The target is the UPF0297 protein SGO_2042 from Streptococcus gordonii. Its site is a largely helical surface on which aliphatic side chains and tyrosines lie among charged and polar residues, with further contributions from loops. The binder is a 93-residue miniprotein that meets this site with its second, third and fourth helices. All structures and outcomes here are computed predictions, untested by experiment.

Target sequence: MGFTDETVRFNLDDSNKKEISETLTDVYTSLNEKGYNPINQIVGYVLSGDPAYVPRYNNARNQIRKYERDEIVEELVRYYLKGQGIDL

Starting binder sequence: NSSPAEDAALFAEIERRLREVTKDLTSPVDVMKDALELAPEIVLEAKAAGEKDLLKVIRLFAKAYVIVARERLRKNGVDLEEWAKEQQRQNAQ

Here is the predicted structure of the unmutated complex.
């Protein structure tokens, strides 16, 4: 009995959370590759809550659905501030 | 760093400012853009006032944005469901 609940719990505790920034980059890229205007589609999702704005291509819809809409806005703001040189 | 009452006051001020900058906007994209341009001012003001948890300020901003932007567009006559359907039709072309 070398396998214990400790091993399973350790793996769950260490399970990688995909960073929201990586998710937004992947979704943006997928939207762009499919010929959408990525900003329009992301804004549409944030304001409506309808995941249909984001295609299933490259699993983008499922990726973005993991986050609340305000979490997406939070990340957009953080990214924008970083681009403005504001140290957080 | 701050109390719940201080957080609520900050949230209310962010809502007020978001309502001011979105007052006459009818485009969901323009609302997003103007909200992003307000964020540096709010964050830098909080930092100058001694706030140490700037990620909290951004989080409060993002929560206020979702509430105010949708409310403001609706008050200014923007039907978000029709806008959403139109965007889907344009994307299908």
């Amino acid at each position: 009995m070398g396998f214990t609940d400790e091993t399973v719990r350790f793996n769950l505790d260490d399970s990688n959370k995909k960073e929201i920034s990586e998710t937004l980059t992947d979704v943006y890229t997928s939207l762009n590759e499919k010929g959408y205007n990525p900003i329009n589609q992301i804004v549409g999702y944030v304001l409506s809550g309808d995941p249909a704005y984001v295609p299933r291509y490259n699993n983008a819809r499922n990726q973005i659905r993991k986050y609340e809409r305000d979490e997406i806005v939070e990340e957009l703001v953080r990214y924008y501030l970083k681009g403005q040189g504001i140290d957080l | 760093n701050s109390s719940p009452a201080e957080d609520a006051a900050l949230f209310a001020e962010i809502e007020r400012r978001l309502r001011e900058v979105t007052k006459d906007l009818t485009s969901p994209v323009d609302v997003m853009k103007d909200a992003l341009e307000l964020a540096p001012e709010i964050v830098l003001e909080a930092k100058a006032a001694g706030e140490k948890d700037l990620l909290k300020v951004i989080r409060l901003f993002a929560k206020a944005y979702v509430i105010v932007a949708r409310e403001r567009l609706r008050k200014n006559g923007v039907d978000l469901e029709e806008w959403a359907k139109e965007q889907q039709r344009q994307n299908a072309q």

Each trial modifies the incumbent, the best design so far, and is compared with it.

In trial 1, bearing the A84R substitution, the binder is predicted to bind the target more strongly. Ala84, in binder helix 4, rests against target Tyr53 and makes a backbone hydrogen bond to it. Arginine keeps both interactions, reaches target Ala52 and forms a salt bridge with target Asp50, while binder Arg70 and Gln88 gain hydrogen bonds to the target backbone. The longer side chain plausibly covers this patch better, although the trial does not separate size from charge. A84R is carried forward.

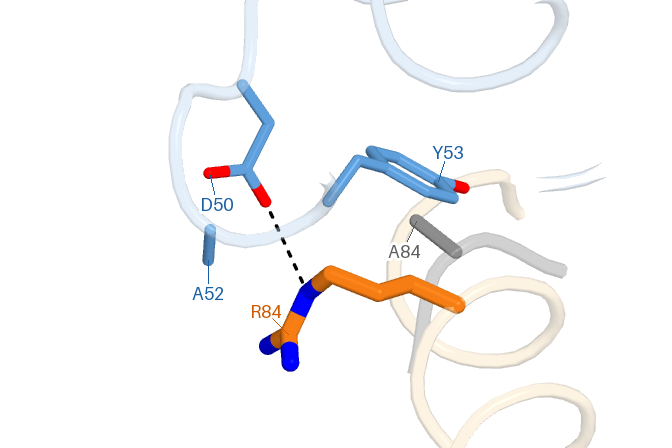
Binder substitution A84R, with the old side chain in gray, the new one in orange, and target Asp50, Ala52 and Tyr53 in blue. Each close-up shows one of several predicted models, with close polar atoms joined by dashes; only those that persist from model to model count as bonds in the text.

In trial 2, the binder with P28F and Q87L is a weaker predicted hit than the incumbent. Pro28, in binder helix 2, only grazes target Val43 and Leu47, whereas phenylalanine settles against Leu47. In helix 4, leucine adds contact with target Tyr53 but cannot make the hydrogen bond that Gln87 forms with target Asn40. That loss, along with lost packing at binder Met32, Leu80 and Arg84, may outweigh the gains. Neither substitution is kept.

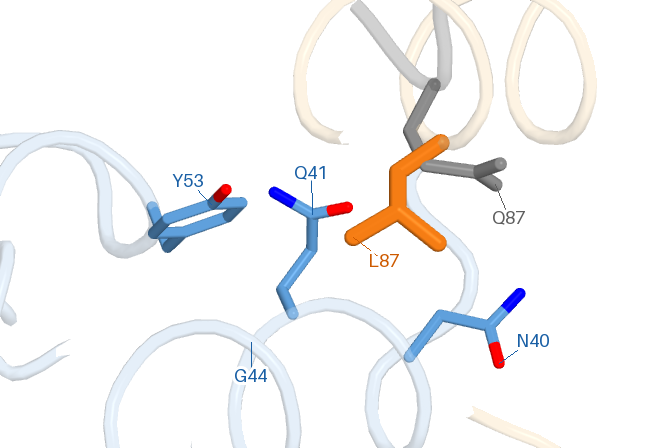
Binder substitution Q87L beside target Asn40, Gln41, Gly44 and Tyr53.

Trial 3 places V66I and W83F in the binder, which is predicted to be on par with the incumbent. Isoleucine in helix 3 retains valine's contacts with target Arg69 and Asp70 and adds Val46 and Val73. In helix 4, the smaller phenylalanine stays on target Tyr53 but loses tryptophan's reach to Asn40 and Gly44. A gain and a loss may cancel, and the incumbent stands.

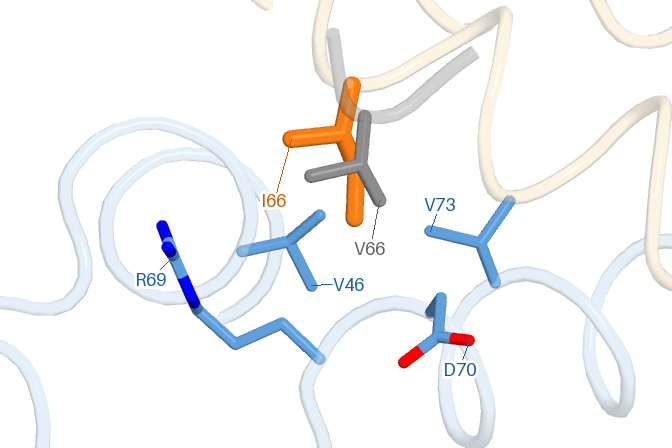
Binder substitution V66I with target Val46, Arg69, Asp70 and Val73.

In trial 4, grafting A39W and Y65I onto the incumbent greatly loosens its modelled grip on the target. Ala39, in binder helix 2, sits against target Val77. Tryptophan meets target Leu81 instead, and neighboring binder Pro40 loses contact with target Tyr80 and Leu81. In helix 3, isoleucine touches target Val73 but not Leu47, both of which Tyr65 spans. Crowding at one position, shorter reach at the other, or both could be responsible. The pair is discarded.

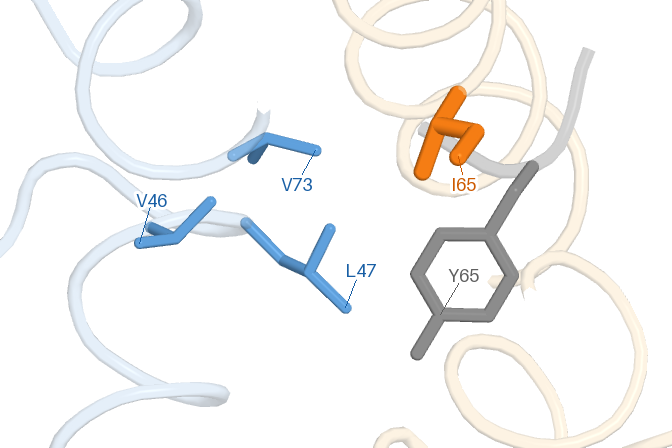
Binder substitution Y65I near target Val46, Leu47 and Val73.

Trial 5 introduces P28R and E37D, whose effect is to reduce predicted binding sharply. Both original residues, in binder helix 2, are peripheral: Pro28 brushes target Val43 and Leu47, and Glu37 brushes target Tyr80. The variant cannot be placed reliably on the target, so its contacts offer no explanation. A charge beside that nonpolar patch, or aspartate's lower helix propensity, might contribute. The incumbent is retained.

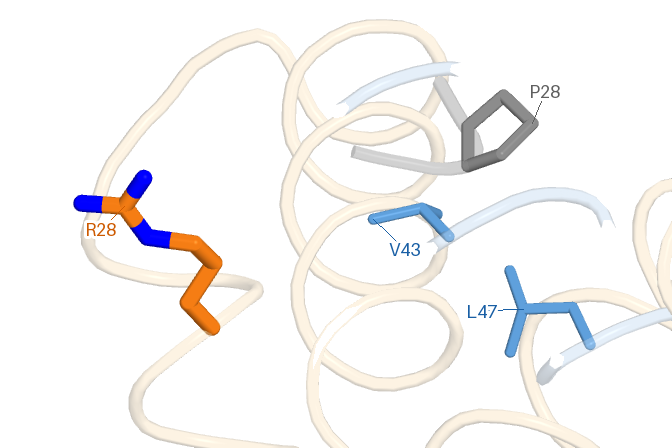
Binder substitution P28R, overlaid on the incumbent's pose, with target Val43 and Leu47.

In trial 6, L55F and A62Q are predicted to lower affinity for the target substantially. Both lie in binder helix 3. Phenylalanine engages target Arg78 and Leu88, where Leu55 only skims Arg78. Glutamine faces the same target residues as Ala62, namely Asp70, Val73 and Glu74, but adjacent binder Lys63 loses its salt bridge to Asp70. Added bulk may disturb closely fitted helices, though neither substitution is isolated. Both are dropped.

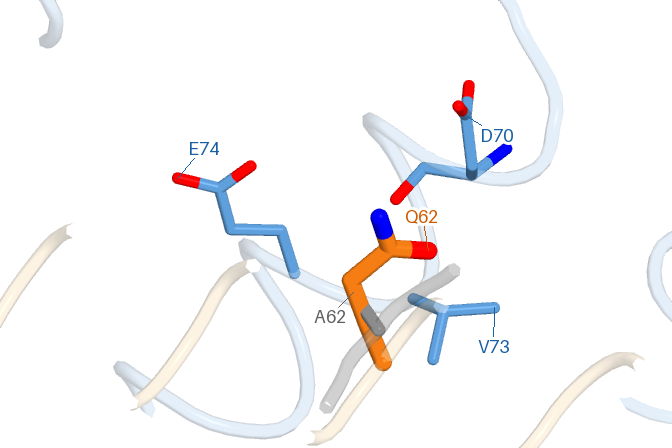
Binder substitution A62Q opposite target Asp70, Val73 and Glu74.

In trial 7, bearing N91I, the binder is expected to bind with essentially unchanged strength. Asn91, in binder helix 4, hydrogen-bonds to the backbone of target Lys34 and lies against target Gly35 and Tyr36. Isoleucine preserves the packing without the hydrogen bond, suggesting that this bond near the binder's end contributes little. The substitution is not adopted.

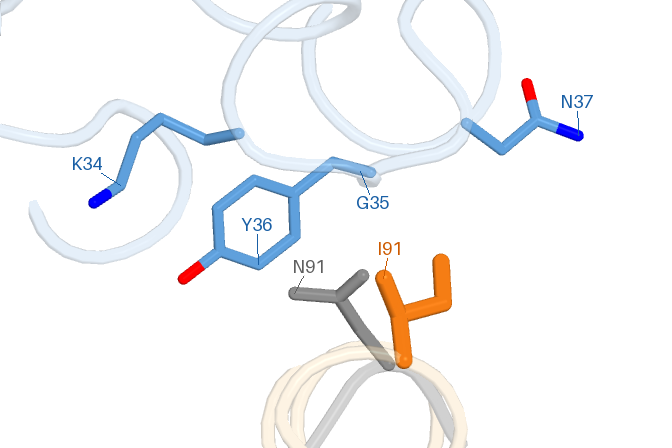
Binder substitution N91I alongside target Lys34, Gly35, Tyr36 and Asn37.

In trial 8, the binder with A39M and L73F is a far weaker predicted hit than the incumbent. Binder Ala39 contacts target Val77, while Leu73, in binder helix 3, scarcely reaches target Leu47. No dependable bound arrangement emerges for the variant, so the cause is uncertain. As in trial 4, a bulkier residue at binder position 39 accompanies a large decline, which suggests limited room there, but each case includes a second substitution. Neither is kept.

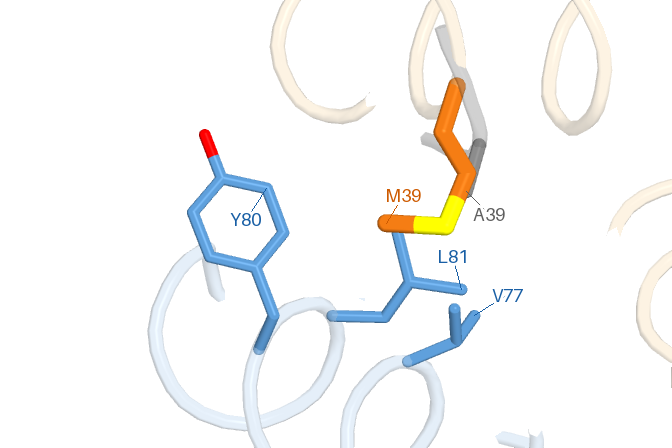
Binder substitution A39M with target Val77, Tyr80 and Leu81.

Trial 9 puts N91S in the binder, and the prediction leaves it level with the incumbent. Serine still touches target Tyr36 but gives up asparagine's contact with target Gly35 and its hydrogen bond to the Lys34 backbone. With both a small polar residue and a branched nonpolar one tolerated, this position appears undemanding. The incumbent stays.

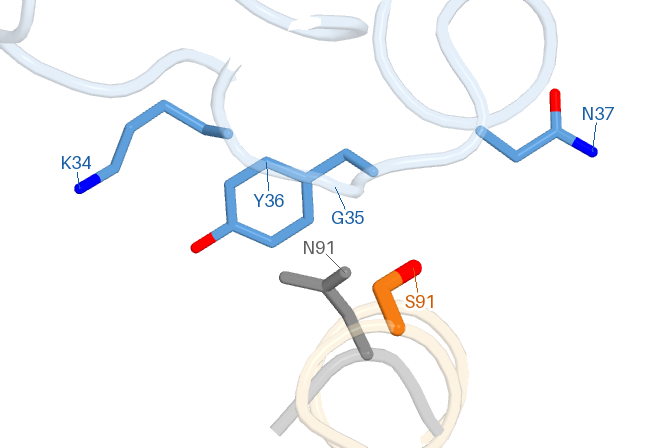
Binder substitution N91S near target Lys34, Gly35, Tyr36 and Asn37.

In trial 10, grafting M32F and N91A onto the incumbent improves its computed grip. Met32, in binder helix 2, lies on target Val43 and Val46, whereas phenylalanine contacts Ile39, Val43 and Leu76, bridging two target helices. Binder Ala91 keeps only the contact with target Tyr36, as serine does. A rigid ring suits such an aliphatic cluster and is a plausible source of the gain, but it is not tested alone. Both substitutions are carried forward.

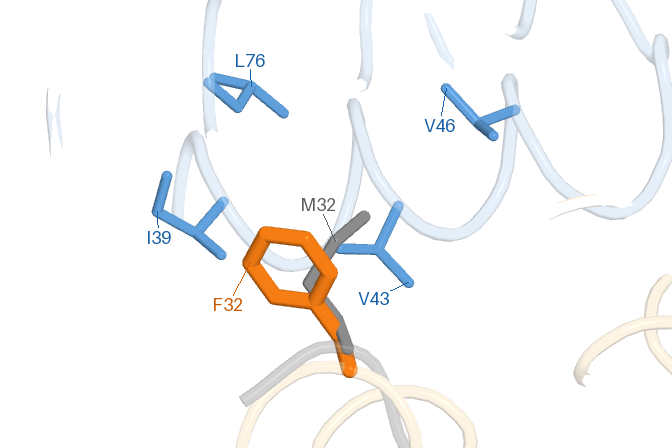
Binder substitution M32F among target Ile39, Val43, Val46 and Leu76.

Trial 11 combines I58D and R84I, which together leave predicted binding about as it was. Ile58, in binder helix 3, contacts target Glu74, Val77, Arg78, Leu81 and Leu88. Aspartate loses Arg78 and Leu81 and brings a negative charge close to Glu74. Binder Ile84 remains on target Tyr53 but forfeits the Asp50 salt bridge and the Ala52 contact. The contacts do not explain why these apparent costs are tolerated. The incumbent is unchanged.

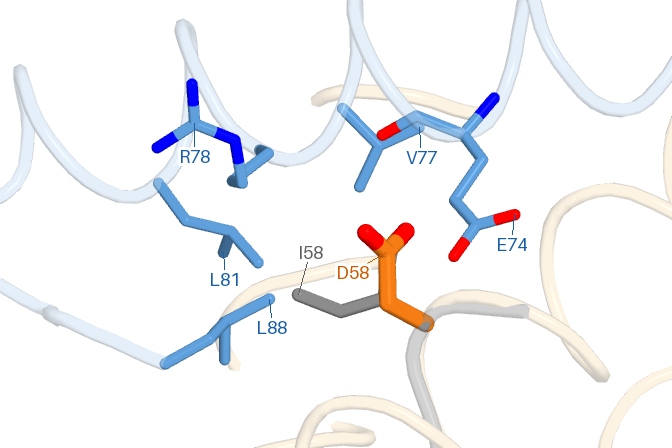
Binder substitution I58D with target Glu74, Val77, Arg78, Leu81 and Leu88.

In trial 12, according to the prediction, L54M probably does not alter affinity. Leucine and methionine at this position in binder helix 3 both lean on Leu88, the target's terminal residue. Two nonpolar side chains of similar size seem to serve equally well, and leucine is retained.

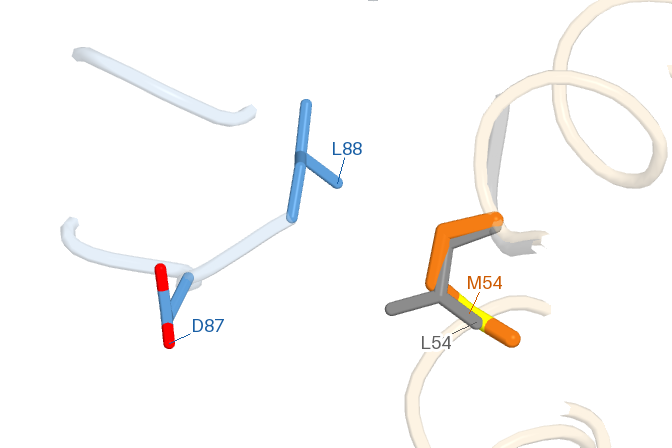
Binder substitution L54M beside target Asp87 and Leu88.

In trial 13, bearing L80E, the binder has about the same predicted binding strength. Leu80, in binder helix 4, touches target Leu47 and Ser48 and makes a backbone hydrogen bond to target Tyr53. Glutamate keeps only the Leu47 contact, presumably through its methylene groups. Binder Tyr65 loses target Leu47, while binder Pro28, Ala62 and Val66 gain contacts that may compensate. The substitution is not carried forward.

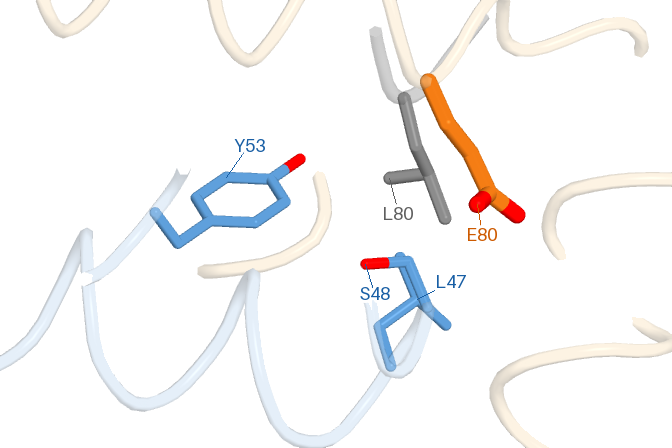
Binder substitution L80E near target Leu47, Ser48 and Tyr53.

In trial 14, the binder with Q88L is modelled as a hit comparable to the incumbent. Gln88, in binder helix 4, lies against target Tyr36 and hydrogen-bonds to the backbone of target Ala52. Leucine keeps only the contact with the tyrosine, so either the bond matters little or nonpolar packing makes up for it. Glutamine stays.

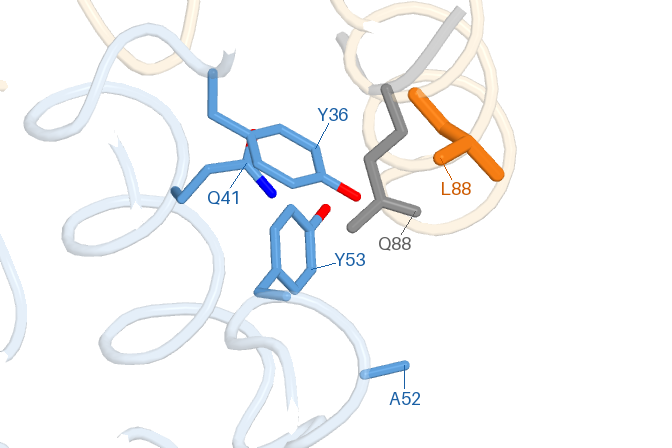
Binder substitution Q88L with target Tyr36, Gln41, Ala52 and Tyr53.

Trial 15 pairs I58V with V66I, giving what is predicted to be a better binder than the incumbent. In binder helix 3, Val58 holds target Glu74, Val77 and Leu88 while releasing Arg78 and Leu81. Binder Val66 touches only target Asp70, whereas isoleucine also reaches Arg69 and Val73, and binder Ala69 now meets target Leu47. Redistributing bulk may seat the helix better. Because V66I brings no net gain alongside W83F in trial 3, and neither substitution is tested alone, the credit belongs to the pair. Both are kept.

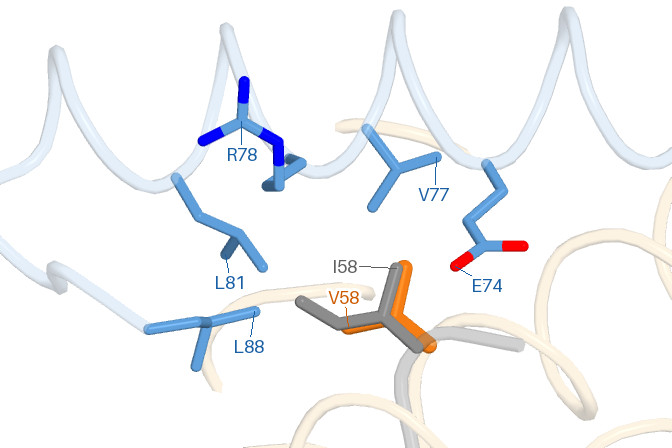
Binder substitution I58V facing target Glu74, Val77, Arg78, Leu81 and Leu88.

In trial 16, grafting A62M onto the incumbent loosens its predicted grip. Binder Ala62 fits against target Val73 and Glu74. Methionine contacts target Asp70 and Val73 instead, and binder Phe32, Leu55 and Val58 lose their respective contacts with target Ile39, Leu88 and Glu74. Together with the glutamine variant of trial 6, this suggests that the helices approach too closely here for a long side chain. Alanine is retained.

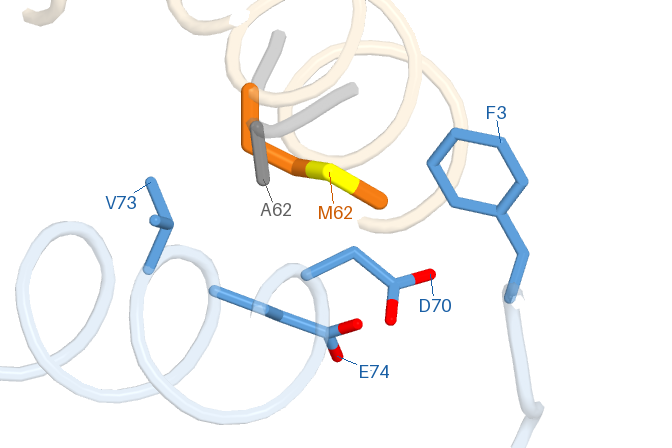
Binder substitution A62M with target Phe3, Asp70, Val73 and Glu74.

In trial 17, R84Q leaves computed binding essentially as it was. Glutamine gives up arginine's salt bridge with target Asp50 and backbone hydrogen bond to Tyr53, but still lies against target Ala52 and Tyr53. It also hydrogen-bonds to the Ala52 backbone, as binder Gln88 ceases to. Along with the isoleucine of trial 11, this suggests that size beyond alanine matters more here than positive charge. Arginine remains.

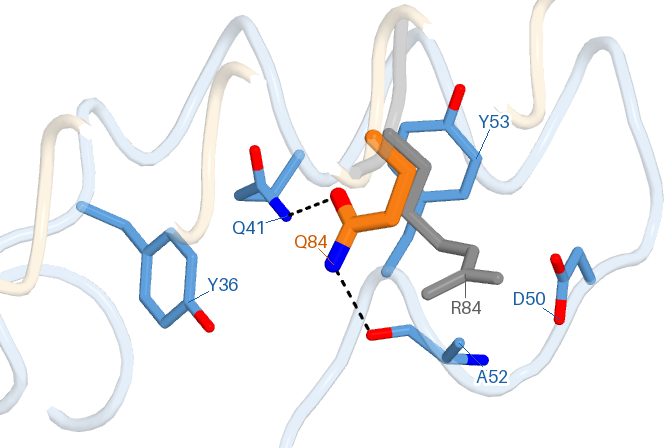
Binder substitution R84Q beside target Tyr36, Gln41, Asp50, Ala52 and Tyr53.

The best design overall is that of trial 15, which carries M32F, I58V, V66I, A84R and N91A. It is predicted to bind far better than the starting design, and its interface is modelled with confidence.

Final binder sequence: NSSPAEDAALFAEIERRLREVTKDLTSPVDVFKDALELAPEIVLEAKAAGEKDLLKVVRLFAKAYIIVARERLRKNGVDLEEWRKEQQRQAAQ

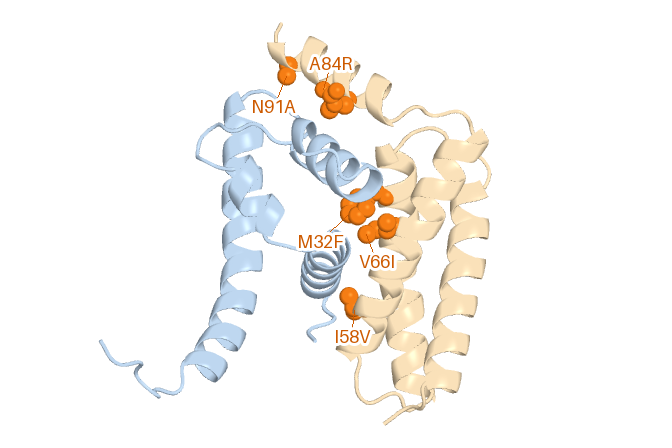
The final complex, with the target in pale blue, the binder in pale orange, and side chains that differ from the start as orange spheres.

For this target, the predictions favor a nonpolar center with carefully sized side chains. From binder helix 2, an aromatic Phe32 meets target Ile39, Val43 and Leu76, while Leu36, Pro40 and Leu44 cover target Val77, Tyr80, Leu81 and Ile86. In binder helix 3, the favored arrangement pairs the branched Val58 and Ile66 around a small Ala62, with the rings of Phe61 and Tyr65 covering target Val77, Val73 and Leu47. Binder Arg59 and Lys63 supply positive charges for target Glu74 and Asp70. Binder helix 4 engages target Tyr53 through Trp83 and a residue larger than alanine at position 84, where arginine and glutamine perform alike. Binder positions 54, 80, 88 and 91 tolerate the alternatives tried.

The predictions disfavor a long side chain at binder position 62. On the less certain evidence of paired substitutions, they also disfavor bulk at position 39, phenylalanine or arginine in place of Pro28, and loss of the binder's Tyr65 ring or Gln87 hydrogen bond. Larger side chains appear to help where they reach additional target surface, while alanine is favored where the helices already lie close together.